A nanobody against this secreted protein has to fit a chemically mixed site, where aromatic and aliphatic side chains on strands and helices lie beside loops rich in glycine and acidic residues. The problem is to cover the nonpolar surface without leaving nearby polar groups short of partners.

Target sequence: MAYWGYFVVGRSERPLAELGALTAASGMTLLQTAPGGWQVWEYPSGDGDVGSMNALARETGAPALFGYVMNSVCVAVEAAAPQSGAWTTCLARRAMAGYLAGGPGDGEQEGLGVEDYFLTPGEAAERAVAWAAEAGHTVAPGPLAQVLGVDPDPSEPLAENLFFRFLDRLGVVPL

Starting nanobody: QVQLQESGGGLVQAGGSLRLSCAASGNISSVDPMGWYRQAPGKEREFVAAINGDDVTKYADSVKGRFTISRDNAKNTVYLQMNSLKPEDTAVYYCASILEGYWGQGTQVTVSS

Co-folded model of the target and the binder:
């Protein structure tokens, strides 16, 4: 089953859906909570922007991120934390390259590449370590870079699985 | 769904300038680059320029230095400033949300020699 939509992750005493940073994403539903006050909300829609993670991080005083899942084949990630700032990366980079180039296997003409807009797995892992530290977790960059660099096995193709594995490696939403 | 509407096209002499606008009916994800593509008669549609929510830009080599893409978050609008226009720039210009796949209807730019 294919998913097209957002998972929004943040730490707050209030439901994230009630926060000013996320007013554009009316109709989000709570998917789960995790220890330490962490919440995961879903917004299964192609209707534009869920909100700024930098704004959400400022409003909550805690790290925030979303994964924008595209047809269950890849994820665009926007992350922010109050001290270490905002960054973007993606999961399932081969499939993401296909979307940026306008289709699988024919990106030979001038167009967008993954590294035009998304940090490499190594760069994103370094930013993710700082992000996790602001969430109160000391994490290693190696396991983060591995999740950021792997493409899904065709027998287990759902990119949202990579997203939740990434959350686990950040220490905020354990599997 | 989000609708995209281009404006600002027209007829201009070579060496002239035009500014295209693309108004979105709603917010586009900050991770989704907004872009301009163009299609000349008898040719395939080609990439022109893109900008994402962090103002990271990319340009086709044929327009680099002459065209500037920008955006205004408050107005949900993306702009393409086109300077030093050439007859080869004659095309229908389309605005797109590249990852989400929304497209505008296009605006004609004609550059006369």
């Amino acid at each position: 089953m294919a998913y097209w939509g957002y998972f929004v992750v943040g730490r707050s005493e209030r439901p994230l859906a009630e926060l000013g940073a996320l007013t554009a994403a009316s109709g989000m539903t709570l998917l789960q909570t995790a220890p330490g006050g962490w919440q995961v909300w879903e917004y299964p829609s192609g209707d534009g922007d869920v909100g700024s993670m930098n704004a959400l991080a400022r409003e909550t005083g805690a790290p925030a991120l979303f994964g924008y899942v595209m047809n269950s084949v890849c994820v665009a990630v926007e992350a922010a934390a109050p001290q270490s700032g905002a960054w973007t990366t993606c999961l399932a980079r081969r499939a993401m390259a296909g979307y940026l180039a306008g289709g699988p296997g024919d990106g030979e003409q001038e167009g967008l590449g993954v590294e035009d807009y998304f940090l490499t797995p190594g760069e994103a892992a370094e930013r993710a370590v700082a992000w996790a530290a602001e969430a109160g977790h000391t994490v290693a960059p190696g396991p983060l870079a591995q999740v950021l660099g792997v493409d899904p096995d065709p027998s287990e193709p759902l990119a949202e699985n990579l997203f939740f594995r990434f959350l686990d490696r950040l220490g905020v939403v354990p599997l | 769904q989000v609708q995209l509407q281009e404006s600002g096209g027209g007829l201009v002499q070579a060496g002239g300038s035009l500014r295209l606008s693309c108004a979105a009916s709603g917010n586009i994800s900050s991770v989704d680059p907004m872009g301009w593509y163009r299609q000349a008669p008898g040719k395939e549609r080609e990439f022109v320029a893109a900008i994402n929510g962090d103002d990271v830009t990319k340009y086709a080599d044929s327009v680099k230095g002459r065209f500037t893409i920008s955006r205004d978050n408050a107005k949900n609008t993306v702009y393409l400033q086109m300077n030093s226009l050439k007859p080869e720039d004659t095309a229908v210009y389309y605005c797109a949300s590249i990852l989400e796949g929304y497209w505008g209807q296009g605006t004609q730019v004609t550059v006369s020699s």

Every structure here is a computed model of the complex, and every outcome is a prediction rather than a measurement. Residues are numbered sequentially along each chain, not by an antibody scheme. Each candidate is compared with the parent sequence, the best design up to that point.

The first candidate combines A50D and V56Y in CDR2. Binder A50 rests on target L112 and hydrogen-bonds through its backbone to target Y117, which binder V56 also touches. The pair ranks lower, and the model cannot place the binder reliably. A buried charge or an oversized ring could be responsible, but their effects cannot be separated.

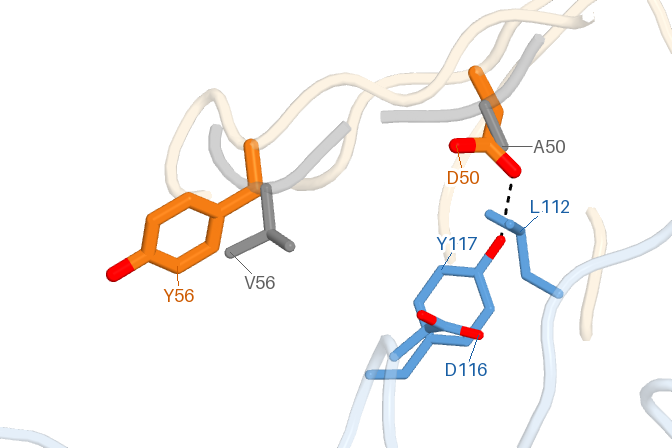
A50D and V56Y near target L112, D116 and Y117, with old side chains in gray, new ones in orange and target residues in blue. Throughout, dashed lines are the polar contacts of just the one model drawn; a bond that most other predictions lack is treated as absent in the text.

N52Q lengthens a CDR2 asparagine that lies against target Y117. Predicted affinity falls sharply, and no dependable binding arrangement emerges. Since the amide is retained, the likely difficulty is its longer reach.

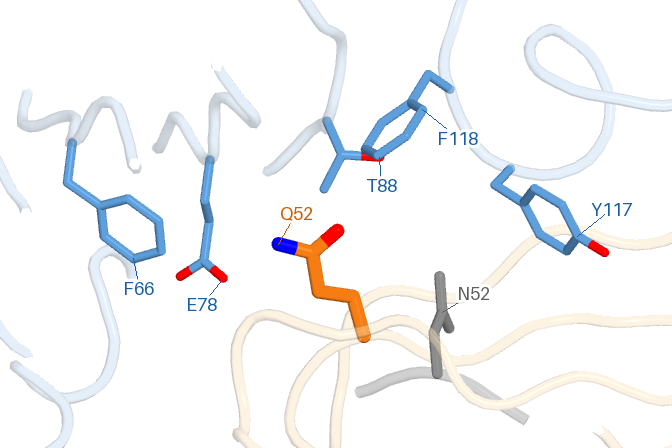
N52Q with target F66, E78, Y117 and F118.

K58G removes a CDR2 side chain that lies along target L112 and forms a salt bridge with target D116. The modelled interaction gets weaker. Glycine hardly reaches L112, binder A50 loses its contacts, and binder F47 leaves target G111. The lysine probably supplies a charge pair while helping to seat its neighbors.

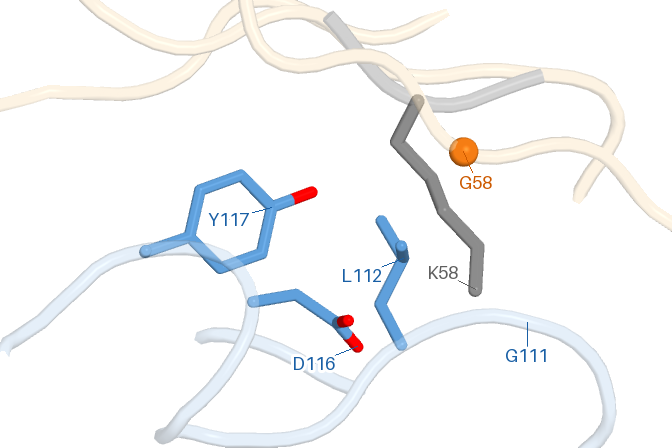
K58G with target G111, L112, D116 and Y117.

In CDR3, L99F replaces a leucine nestled among target M70, M96, Y99 and L100. The mutation is expected to enhance affinity and enters the parent sequence. Phenylalanine keeps those partners and also reaches target F118. The larger ring seems to fill this hydrophobic pocket better, outweighing the loss of the hydrogen bond from binder A50.

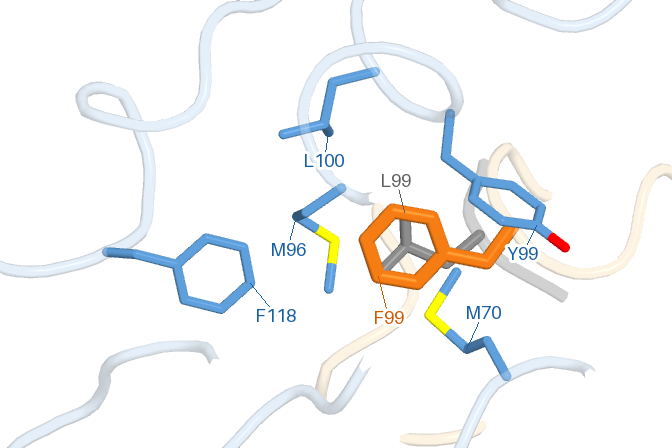
L99F among target M70, M96, Y99, L100 and F118.

F99D puts a carboxylate where that ring meets the pocket. The predicted loss is large, and the binder's placement becomes uncertain. Aspartate presumably gives up the nonpolar packing and is costly to strip of water.

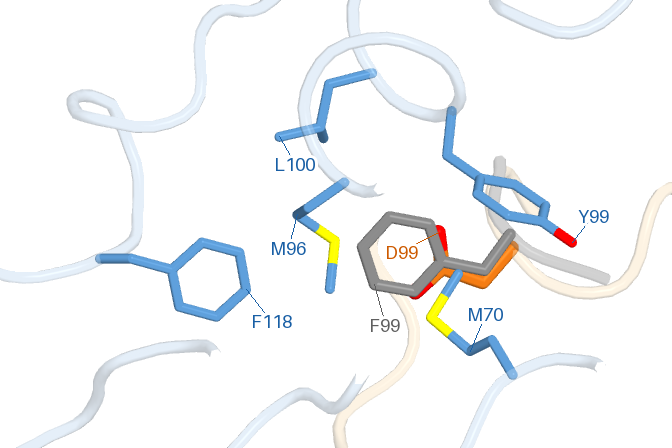
F99D laid onto the parent's pose, with target M70, M96, Y99, L100 and F118.

N52D changes the CDR2 amide beside target Y117 into an acid of similar size. This candidate ranks far lower and yields no trustworthy complex. Together with N52Q, it suggests that the position is sensitive to both length and charge.

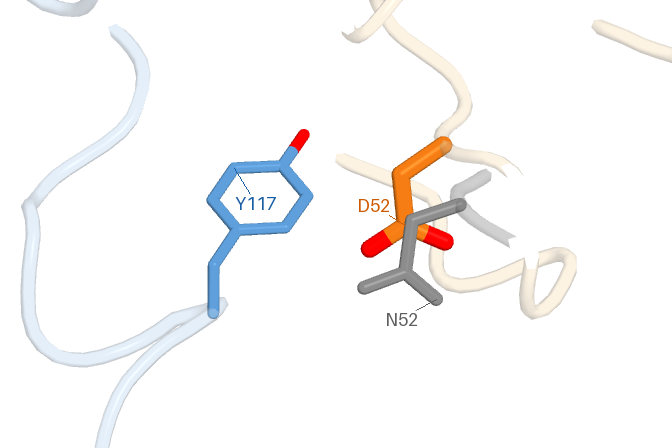
N52D beside target Y117.

F99V trades the CDR3 ring, which contacts target M70, F118 and their pocket neighbors, for a small branched side chain. The modelled interaction gets much weaker, with no well-defined pose. Hydrophobicity alone appears insufficient, as valine is probably too short to fill the space.

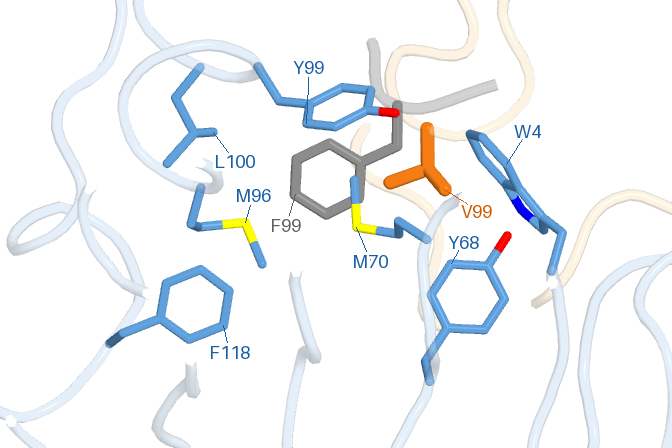
F99V laid onto the parent's pose, with target M70, M96, Y99, L100 and F118.

E100R reverses the charge of a CDR3 residue that hydrogen-bonds to target Y68. Predicted affinity rises, and the mutation joins L99F in the parent sequence. Arginine gives up that bond, lies against target W4 and G46, and forms a salt bridge with target D47. In CDR1, binder I28 and S30 gain hydrogen bonds to target D47 and D49, respectively. A positive charge likely suits this acidic loop and helps CDR1 engage it.

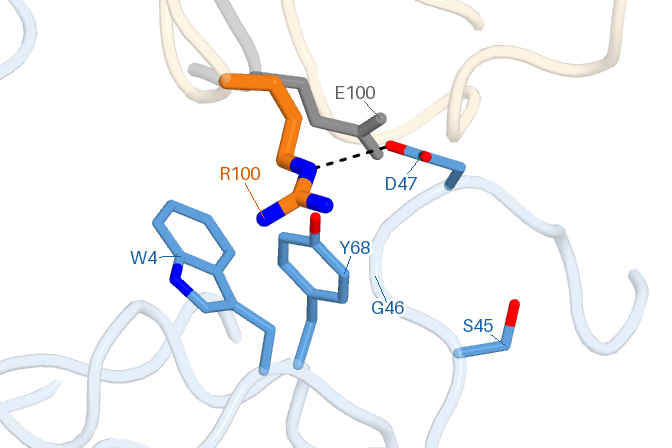
E100R with target W4, G46, D47 and Y68.

R100T shortens the side chain that now reaches target W4, G46 and D47. The result is a predicted loss. Threonine only grazes these residues, and the new CDR1 bonds to the loop disappear, although binder S30 bonds to target E78. It apparently lacks the length and charge to hold the loop.

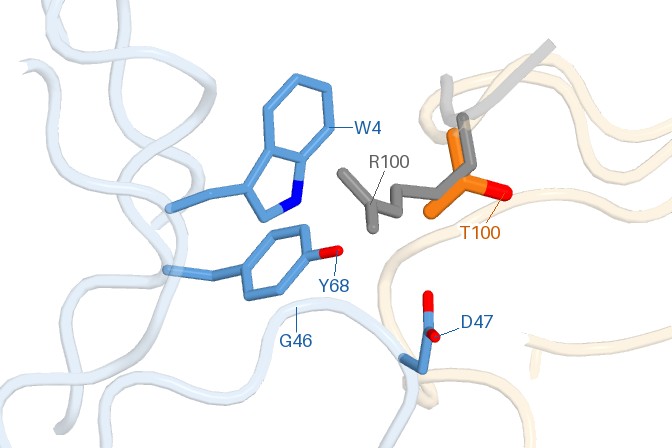
R100T with target W4, G46, D47 and Y68.

I28V in CDR1 comes together with V56T in CDR2. Binder I28 shares a backbone hydrogen bond with target D47, while V56 leans on target Y117. The pair is expected to reduce affinity greatly, and the model settles on no reliable pose. Threonine may be too polar for its spot, or valine may alter the shape of CDR1, but neither mutation is tested alone.

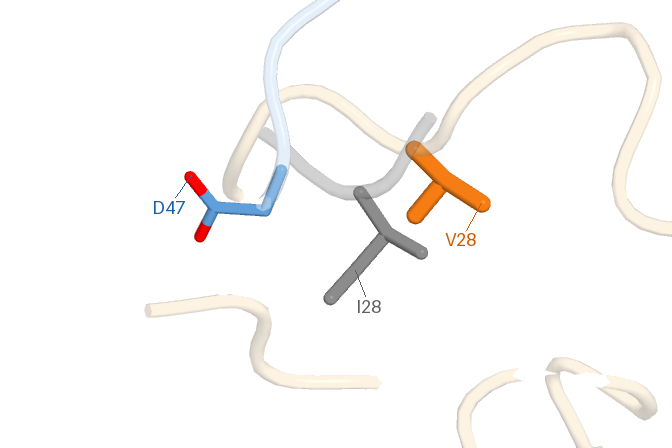
I28V beside target D47.

K58R keeps the positive charge of the CDR2 lysine that contacts target L112 and D116. Predicted affinity falls steeply. Arginine touches target D116 and Y117 and hydrogen-bonds to the backbone of target E115 and F118, but the salt bridge is gone. The binder shifts, losing CDR1 contacts with target Y6, D47 and Y68. The bulkier group may win local bonds at the expense of the overall fit.

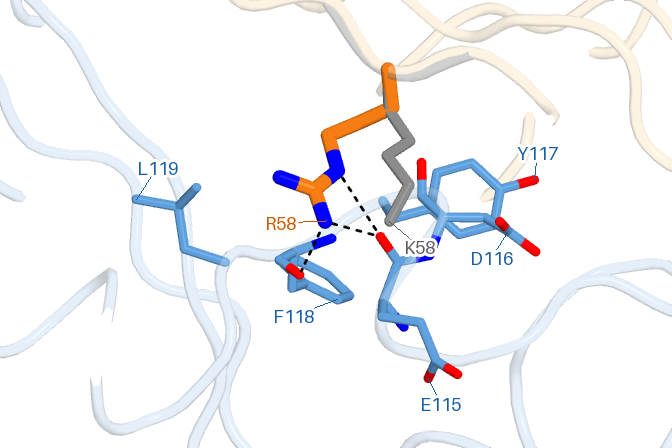
K58R with target E115, D116, Y117 and F118, the old binder laid onto the new pose.

R100Q substitutes a neutral amide for the CDR3 arginine paired with target D47. The candidate ranks lower. Glutamine still touches target W4 and hydrogen-bonds to target Y68 and the G46 backbone, yet the salt bridge and the bonds from binder I28 and S30 to the acidic loop are lost. As with threonine, the missing charge is a plausible cause.

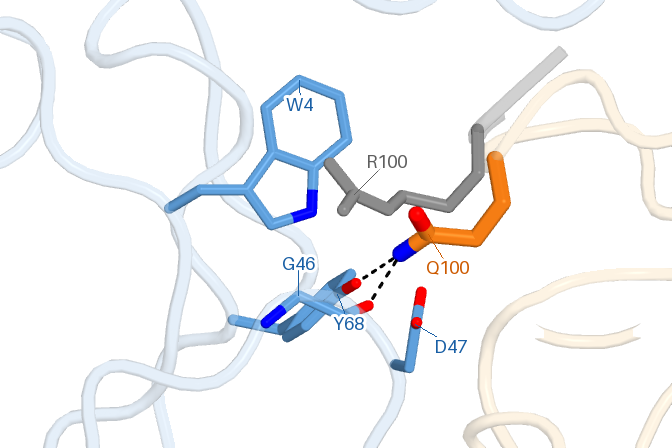
R100Q with target W4, G46, D47 and Y68.

A50M enlarges the CDR2 alanine resting on target L112. A large predicted loss follows. Methionine meets target D116 instead, while binder V56 parts from target Y117 and binder I28 loses its bond to target D47. There seems to be little room here, which would also fit the result for the pair containing A50D.

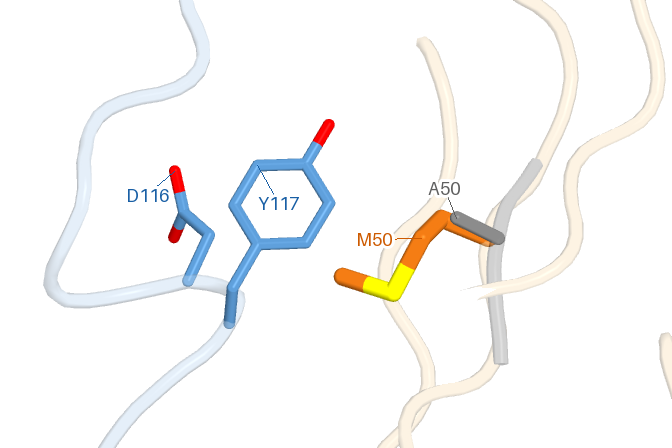
A50M with target D116 and Y117, the old binder laid onto the new pose.

S29P and V31I both alter CDR1. Binder S29 hydrogen-bonds to target Y6 and the D47 backbone and touches target Y68, while V31 sits against target F66 and Y68. The modelled interaction gets stronger, and both mutations pass into the parent sequence. P29 lies against target D47 and Y68, and I31 against target Y68 and A76. Binder I28 loses its backbone bond, but V56 and R100 gain hydrogen bonds to target Y117 and G46, respectively. Proline may stiffen the loop and isoleucine may improve packing, though the credit belongs only to the pair.

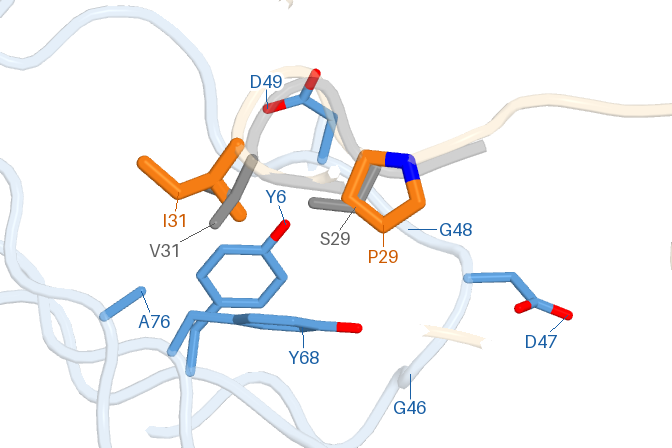
S29P and V31I with target Y6, D47, D49, Y68 and A76.

I51V trims a CDR2 residue that only brushes target Y117. Predicted affinity is essentially unchanged, so the parent sequence keeps isoleucine. Valine makes the same marginal contact, suggesting that the missing carbon contributes little to the interface.

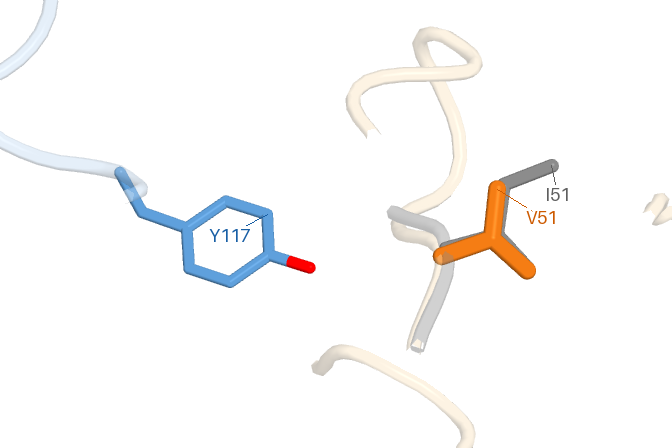
I51V near target Y117.

F99Y and R100S change adjacent CDR3 residues, one occupying the hydrophobic pocket and the other contacting target W4, G46 and D47. The candidate ranks far lower. Tyrosine retains target M70, M96 and L100 but loses target Y99 and F118. Serine scarcely reaches W4, and binder P29 and Y102 both release target D47. Removing arginine probably hurts as before, while the cost of the added tyrosine hydroxyl remains unresolved.

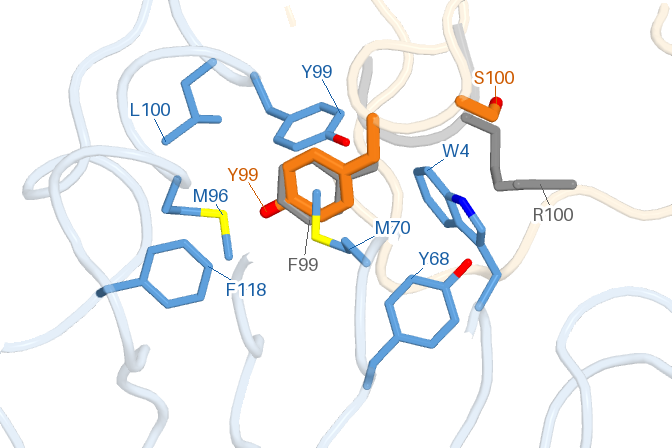
F99Y and R100S with target W4, M70, M96, Y99, L100 and F118.

The best design carries S29P, V31I, L99F and E100R. It ranks far higher than the starting nanobody, and its interface is predicted with confidence.

Final sequence: QVQLQESGGGLVQAGGSLRLSCAASGNIPSIDPMGWYRQAPGKEREFVAAINGDDVTKYADSVKGRFTISRDNAKNTVYLQMNSLKPEDTAVYYCASIFRGYWGQGTQVTVSS

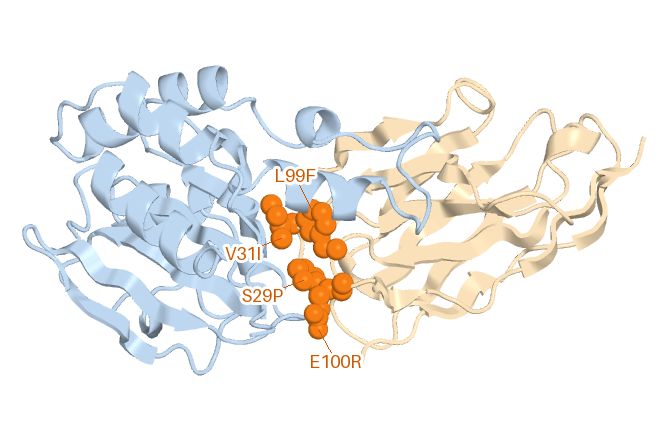
The whole final complex, with the target in pale blue, the binder in pale orange and side chains that differ from the start as orange spheres.

The predictions favor a binder anchored by two neighboring CDR3 residues. Position 99 needs a large nonpolar side chain for the pocket around target M70, M96 and F118, with phenylalanine the best of those tried. Position 100 does best with arginine, long and positive enough to pair with target D47. In CDR1, P29 and I31 are favored together against target Y68, flanking S30 and its hydrogen bonds to target D49.

Around target L112, D116 and Y117, the models prefer the original CDR2: a small A50, a short neutral N52 and lysine at 58, with V56 retained though never varied alone. They argue against a small or acidic residue at 99, a neutral or acidic one at 100, and added bulk at 50. Even conservative mutations such as N52Q and K58R are expected to reduce affinity sharply.